The starting design is an antibody Fv, with a heavy chain (HC) and a light chain (LC), set against helices of a DUF2384 domain-containing protein from Pseudomonadota.

Target: MLLMMQFDELGYLRSRVEARCASLGIGEERTDAMLDAGFGTSAKATETRLRIVDEMLMLVTDVFGVGRGADWLRHHGETFGGATPLDLATGGLSGVRRVRDHLRILHDVLAD

Starting design: VH: EVQLVQSGAEVKKPGESLKISCKASGYTFTFSWMGWVRQMPGKGLEWMGIIVRYYSVTRYSPSFQGQVTISADKSISTAYLQWSSLKASDTAMYYCARGHDTTFYFAYWGQGTLVTVSS VL: DIQMTQSPSSLSASVGDRVTITCQASQDILGDLNWYQQKPGKAPKLLIYDDNILETGVPSRFSGSGSGTDFTLTISSLQPEDIATYYCQQSYGYSGSTFGQGTKVEIK

Co-folded model of the target and the binder:
Amino acid sequence: MLLMMQFDELGYLRSRVEARCASLGIGEERTDAMLDAGFGTSAKATETRLRIVDEMLMLVTDVFGVGRGADWLRHHGETFGGATPLDLATGGLSGVRRVRDHLRILHDVLAD
Amino acid sequence: EVQLVQSGAEVKKPGESLKISCKASGYTFTFSWMGWVRQMPGKGLEWMGIIVRYYSVTRYSPSFQGQVTISADKSISTAYLQWSSLKASDTAMYYCARGHDTTFYFAYWGQGTLVTVSS
Amino acid sequence: DIQMTQSPSSLSASVGDRVTITCQASQDILGDLNWYQQKPGKAPKLLIYDDNILETGVPSRFSGSGSGTDFTLTISSLQPEDIATYYCQQSYGYSGSTFGQGTKVEIK
């Protein structure tokens, strides 16, 4: 069944994102804040959110490693106007996109 | 309020060099970037490339790699687009643009610089 | 390189009509899709960013929707001042963005 297959994939993706959050010391409440969509959100919109968060968390690890990545997520710096990356990411999808976009630049710089 | 002010229109001959500018005023992030967009007469928008000044990183569309140079001043909020040898096919409107903060959509646009290259 | 296929290339509609413009990406772009309006002789103007977020000062008759590779700009009730060319743009690859070909909107 197509819907069951889609939920299986979403469940796997969500589990991976939760595991990445746990490895970075992100508690369940903040993890849920990043991942939970509102009422009436389509399965595709939910998948898109999960994939964006997954990418952001993967990039944290790729750029900094787990230990330094956890520290970076909690650091107050000029990059985000004094907000921490984790605060932005838990404040909404636009915040996750801002953090991911910054990390894409850093990742690209490291490849050079 | 962010404003992007571009240098004035240019009329050039093939083979000449040219450097046009885009100055950002108002709010300027330490972590700033600038994109360039070409629009040939009667045609659509073409993404040319981006400069991220904080990291000194420049990236180009494959269509423009090796054809133009994007640069910026380290001490002021000015980006540049330059050609070492103009062609008639470079005749176009050139826009600079940037997003909100670190995002890569174009929230702010310059007024455009018309470059005319003809014999 | 991510190709953006925009349709239609032009359309003509009456004031008050619902207008839809579509954009298709050659791969999933995770909603990193933006819409611009360009009036004749003017610089483009951002309307919608990140698929469906309305830029400040843009009238609420404009909306964006989409998922995966398929995105739509909707004007719920076309107004005379909406005569323009509309462009989609993917910003998924910060180092390799692309625009759709544009859709010219006219009033009958």

Numbering runs sequentially along each chain, and binder residues carry an HC or LC prefix. HC F31, V52, Y55 and F104 gather around target I105, while HC R59 pairs with target D108 and D112. LC L30 rests against target T48, R51 and I52, and LC D28, D32 and D50 meet basic side chains. All structures and binding outcomes here come from prediction, not measurement.

## Step 1: LC L30F/I53M

What is the net effect of LC L30F/I53M on binding? A predicted loss. LC F30 keeps the leucine's contacts without adding any, and LC M53 gives up a faint touch on target S94. Farther away, HC R59 loses its salt bridge to target D112. The local contacts leave the loss largely unexplained.

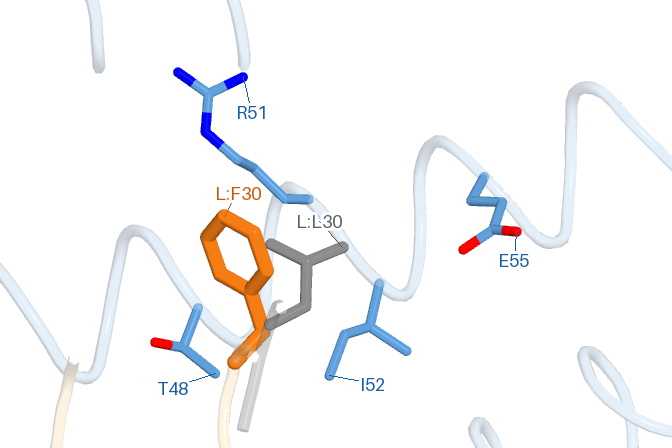
LC L30F near target T48, R51, I52 and E55, with the old side chain gray, the new one orange and target residues blue. Here and below, any dashes link polar atoms that lie close in one sampled model; the description keeps to bonds found in a majority of the models.

## Step 2: LC Y92F/S95R

Is binding diminished by LC Y92F/S95R? No, it is predicted to improve, and this becomes the current lead. LC F92 loses side-chain packing against target R104 but retains the backbone hydrogen bond. LC S95 had no stable partner, whereas arginine reaches target D108. That new salt bridge plausibly helps, though the swaps arrive together and HC F31 also spreads onto target L106 and V109.

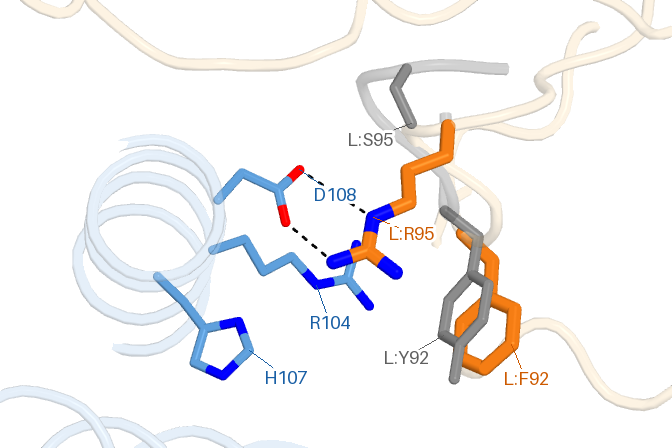
LC Y92F/S95R beside target R104, H107 and D108.

## Step 3: LC Y94H/R95N

Does LC Y94H/R95N leave binding better or worse than the current lead? Worse, by prediction. LC Y94 lay against target R104, but histidine only grazes target D108. Neutral LC N95 drops the salt bridge to that aspartate, so both lost packing and lost charge pairing may contribute.

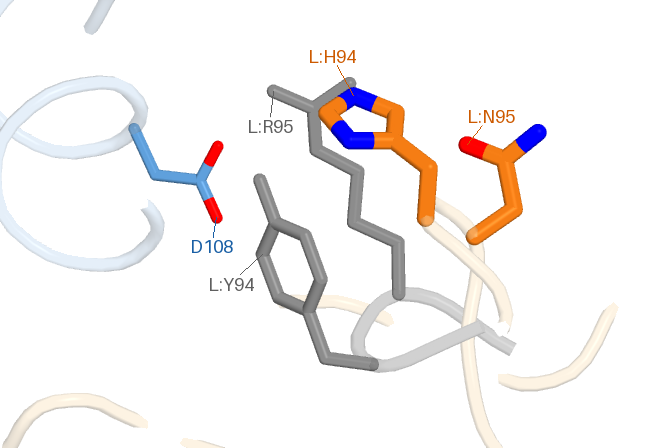
LC Y94H/R95N near target D108, with the old binder overlaid on the new pose.

## Step 4: HC T103E/LC D50A

Would HC T103E/LC D50A be expected to raise or lower binding? Lower it sharply. HC E103 lies against target R98 as threonine did, without forming a salt bridge. LC A50 surrenders the aspartate's bridge to target R98 and most of its contact with target R97. The new acid apparently cannot replace the old.

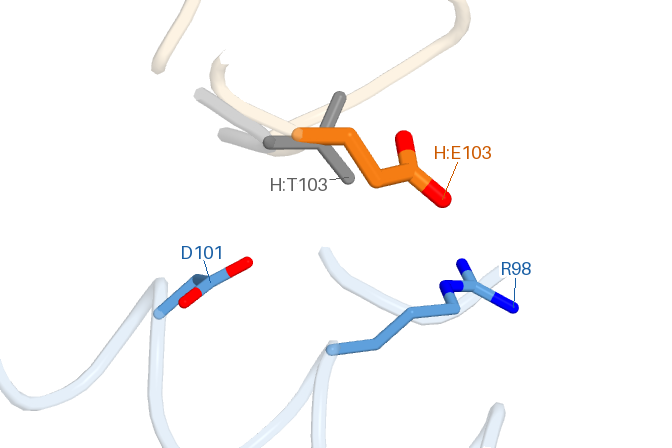
HC T103E beside target R98 and D101.

## Step 5: HC R59K/LC G31W

If only improvements earn a place, does HC R59K/LC G31W qualify? No, predicted binding falls steeply, and no reliable pose emerges. In the current lead, HC R59 pairs with target D108, and LC G31 hydrogen-bonds through its backbone to target R97. Lysine preserves the charge with less reach, while tryptophan may crowd a close approach.

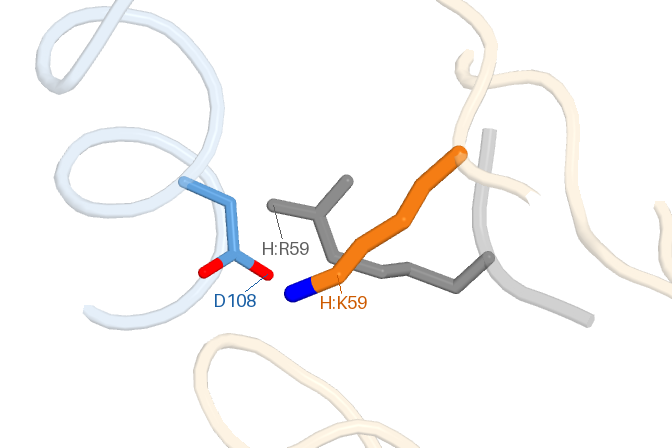
HC R59K near target D108.

## Step 6: HC V52I/LC G31Y

What does HC V52I/LC G31Y do to binding overall? It brings a large predicted loss, again without a trustworthy pose. Isoleucine only modestly enlarges HC V52, which touches target I105. A ring replacing LC G31 is the more suspicious change, since glycine lets the backbone approach the target closely.

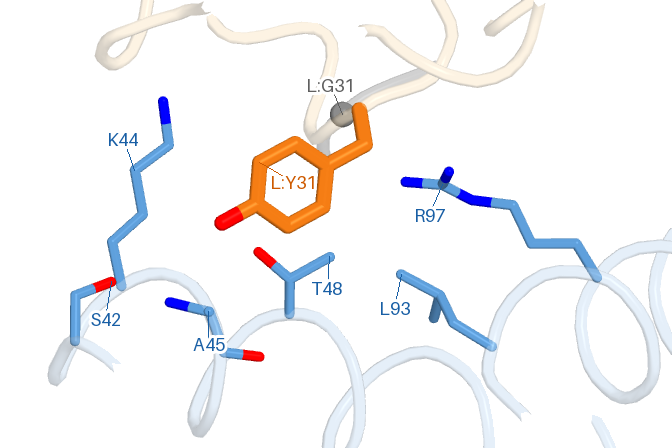
LC G31Y among target S42, K44, A45, T48, L93 and R97.

## Step 7: HC V52A/F104L

Does HC V52A/F104L weaken binding? Yes, in the model. HC A52 scarcely reaches target I105, which valine packed against. HC F104 spanned target D101, R104 and I105, but leucine keeps only the first. Shrinking both side chains probably leaves the hydrophobic patch poorly covered.

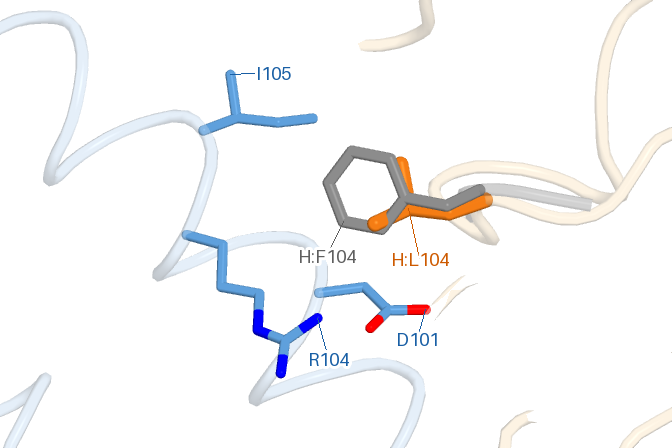
HC F104L beside target D101, R104 and I105.

## Step 8: LC L30N/G31W

Is the binder better or worse with LC L30N/G31W? Much worse, the prediction says, and its placement is uncertain. Polar asparagine replaces the leucine nestled against target T48, R51 and I52, while tryptophan adds bulk beside the backbone bonds to target R97. Either could disrupt this loop's fit.

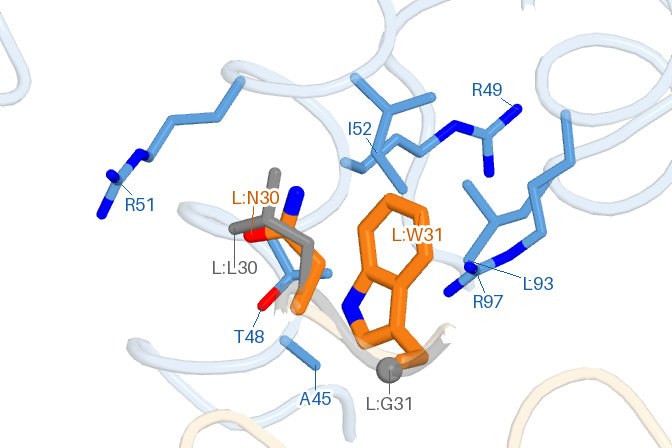
LC L30N/G31W overlaid on the earlier design's pose, near target A45, T48, R49, R51, I52, L93 and R97.

## Step 9: HC Y27F with LC L30F/G31Y

Should HC Y27F with LC L30F/G31Y raise or lower binding? Most likely lower it greatly, with no dependable pose. HC Y27 only brushed target E78, and LC F30 still allowed docking in step 1. Suspicion therefore returns to the ring replacing LC G31.

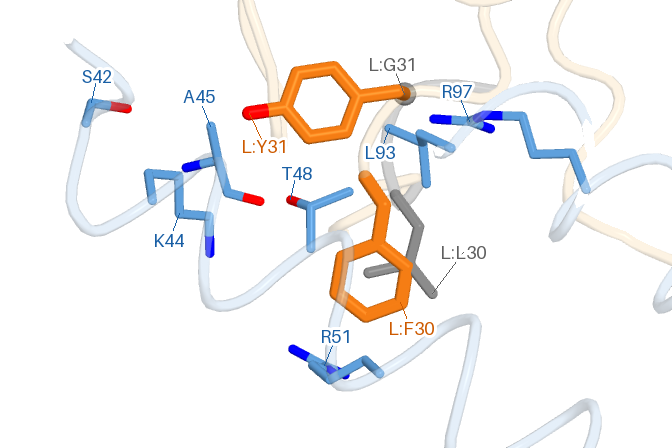
LC L30F/G31Y overlaid on the earlier design's pose, near target S42, K44, A45, T48, R51, L93 and R97.

## Step 10: LC G31T/F92M

On a budget reserved for gains, does LC G31T/F92M make the cut? No, computed binding drops heavily. LC T31 touches target T48 and hydrogen-bonds to target R97, replacing glycine's backbone bond. LC M92 retains the backbone bond to target R104. These contacts hardly explain the drop, though even a small branched side chain may strain a loop suited to glycine.

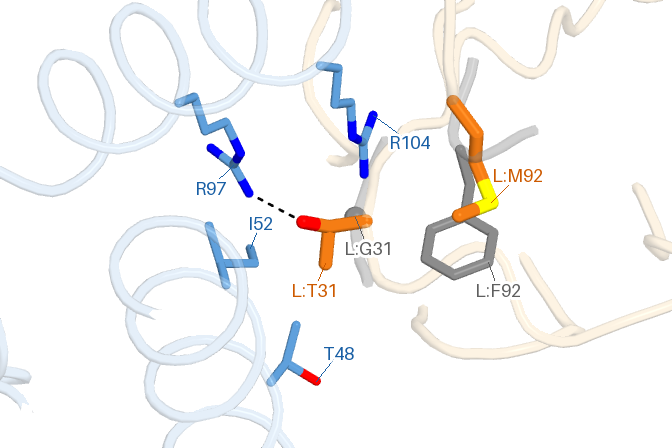
LC G31T/F92M with target T48, I52, R97 and R104.

## Step 11: HC F31E/V57Y/G99S

What is the net result of HC F31E/V57Y/G99S? A predicted gain, making this the current lead. HC E31 leaves phenylalanine's patch on target H102, I105, L106 and V109 to hydrogen-bond with target T79. HC V57 touched only target V109; tyrosine also covers I105 and D108, hydrogen-bonding to the latter. A ring with a hydroxyl seems suited to this mixed greasy and acidic surface. HC position 99 makes no lasting contact before or after.

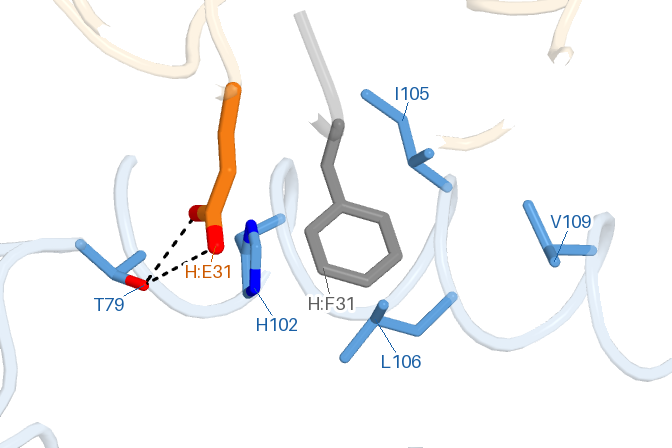
HC F31E with target T79, H102, I105, L106 and V109.

## Step 12: HC W33V/LC S91T

Is binding reduced by HC W33V/LC S91T? No, it is predicted to rise, and both swaps join the current lead. HC V33 just reaches target I105, where tryptophan had no consistent contact. LC T91 grazes target R104 as serine did. Such small contact changes do not account for the gain.

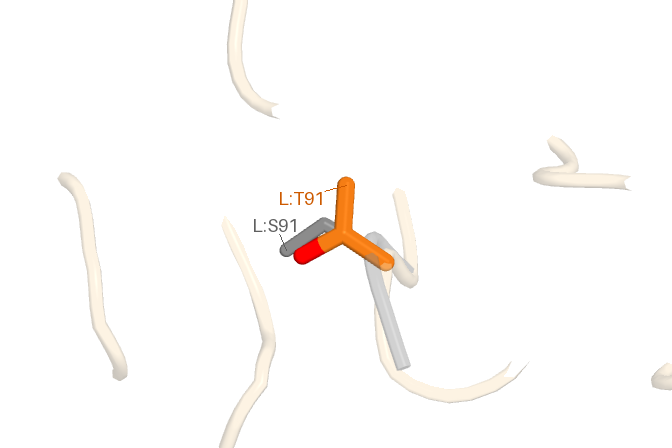
LC S91T, with no target residue close enough to draw.

## Step 13: LC D32Q/F92D

Does LC D32Q/F92D bind better or worse than the current lead? Far worse, as modelled. LC D32 bridged target R97 and R100, whereas glutamine offers only a hydrogen bond to R100. LC D92 keeps its backbone bond and adds a salt bridge to target R104, apparently too little to offset losing the acid between two arginines, the ring, or both.

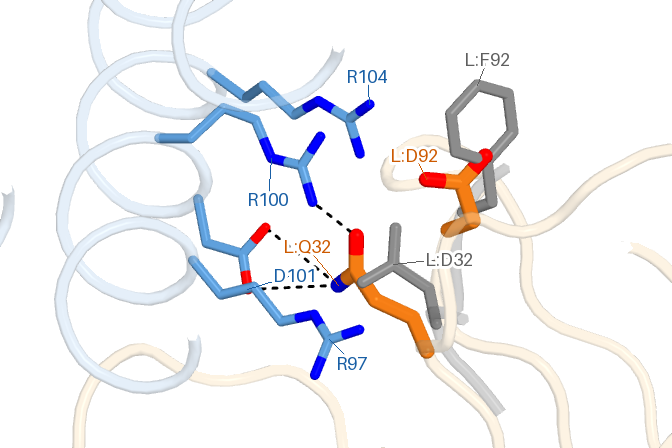
LC D32Q/F92D with target R97, R100, D101 and R104.

## Step 14: HC T102D with LC T91M/F92N

Would HC T102D with LC T91M/F92N push binding up or down? Down, most likely. HC D102 trades threonine's contact with target H102 for packing on target F80 and a salt bridge to target R98. LC M91 and N92 preserve their predecessors' contacts with target R104, but HC R59 loses target D112. Again, a new charge pair does not guarantee a gain.

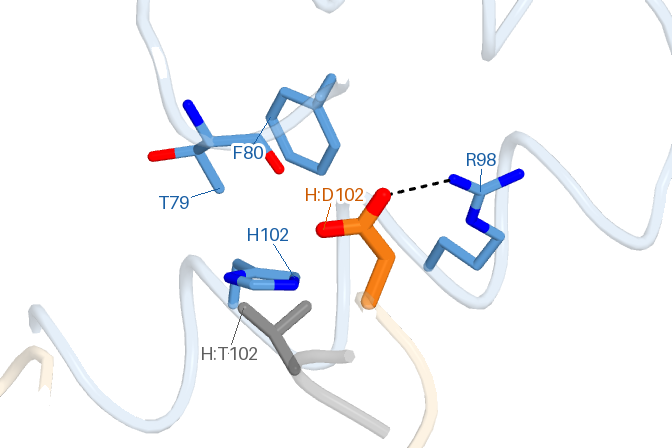
HC T102D among target T79, F80, R98 and H102.

## Step 15: HC T28D/F29L/E31F

If only stronger binders are kept, does HC T28D/F29L/E31F qualify? No, predicted binding is about flat, so the current lead stays. HC position 28 remains unengaged, and HC L29 loses phenylalanine's contact with target T79. HC F31 gives up glutamate's hydrogen bond but rests against target T79 and H102, suggesting this edge accepts different solutions.

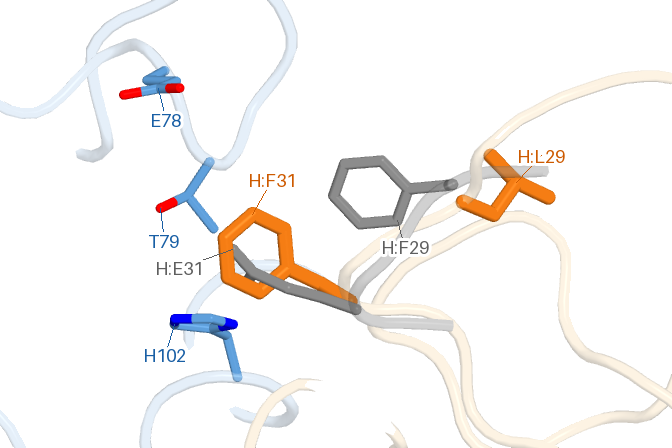
HC E31F/F29L near target E78, T79 and H102.

## The resulting design

The best design comes from step 12 and carries HC F31E/W33V/V57Y/G99S and LC S91T/Y92F/S95R. It is predicted to bind far better than the start, with a confidently modelled interface.

Final design: VH: EVQLVQSGAEVKKPGESLKISCKASGYTFTESVMGWVRQMPGKGLEWMGIIVRYYSYTRYSPSFQGQVTISADKSISTAYLQWSSLKASDTAMYYCARSHDTTFYFAYWGQGTLVTVSS VL: DIQMTQSPSSLSASVGDRVTITCQASQDILGDLNWYQQKPGKAPKLLIYDDNILETGVPSRFSGSGSGTDFTLTISSLQPEDIATYYCQQTFGYRGSTFGQGTKVEIK

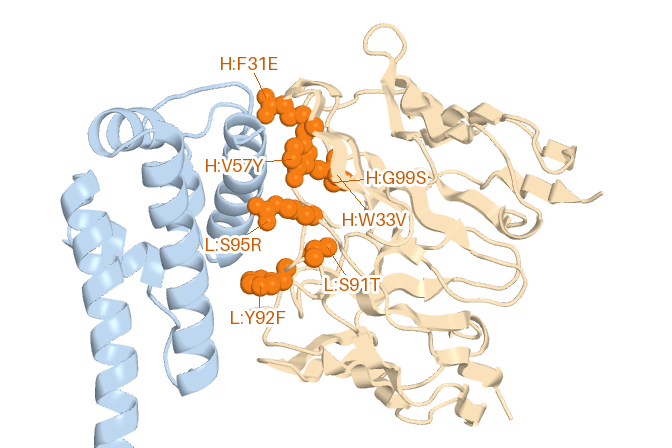
The final complex, with the target pale blue, the binder pale orange and side chains that differ from the start as orange spheres.

The predictions favor aromatic cover over target I105 and its neighbors, supplied by HC Y55, Y57 and F104. Around target D108, they favor arginines at HC 59 and LC 95, with tyrosine hydroxyls from HC 57 and LC 94. The target's basic side suits acids: LC D32 between R97 and R100, LC D50 beside R97, and LC D28 at K44. LC L30 fits against target T48, R51 and I52, while LC F92 holds a backbone bond to target R104.

Since swaps came in groups, individual credit remains an inference. Still, the predictions argue against replacing LC G31, shrinking the hydrophobic side chains around target I105, or giving up established salt bridges for new charges elsewhere.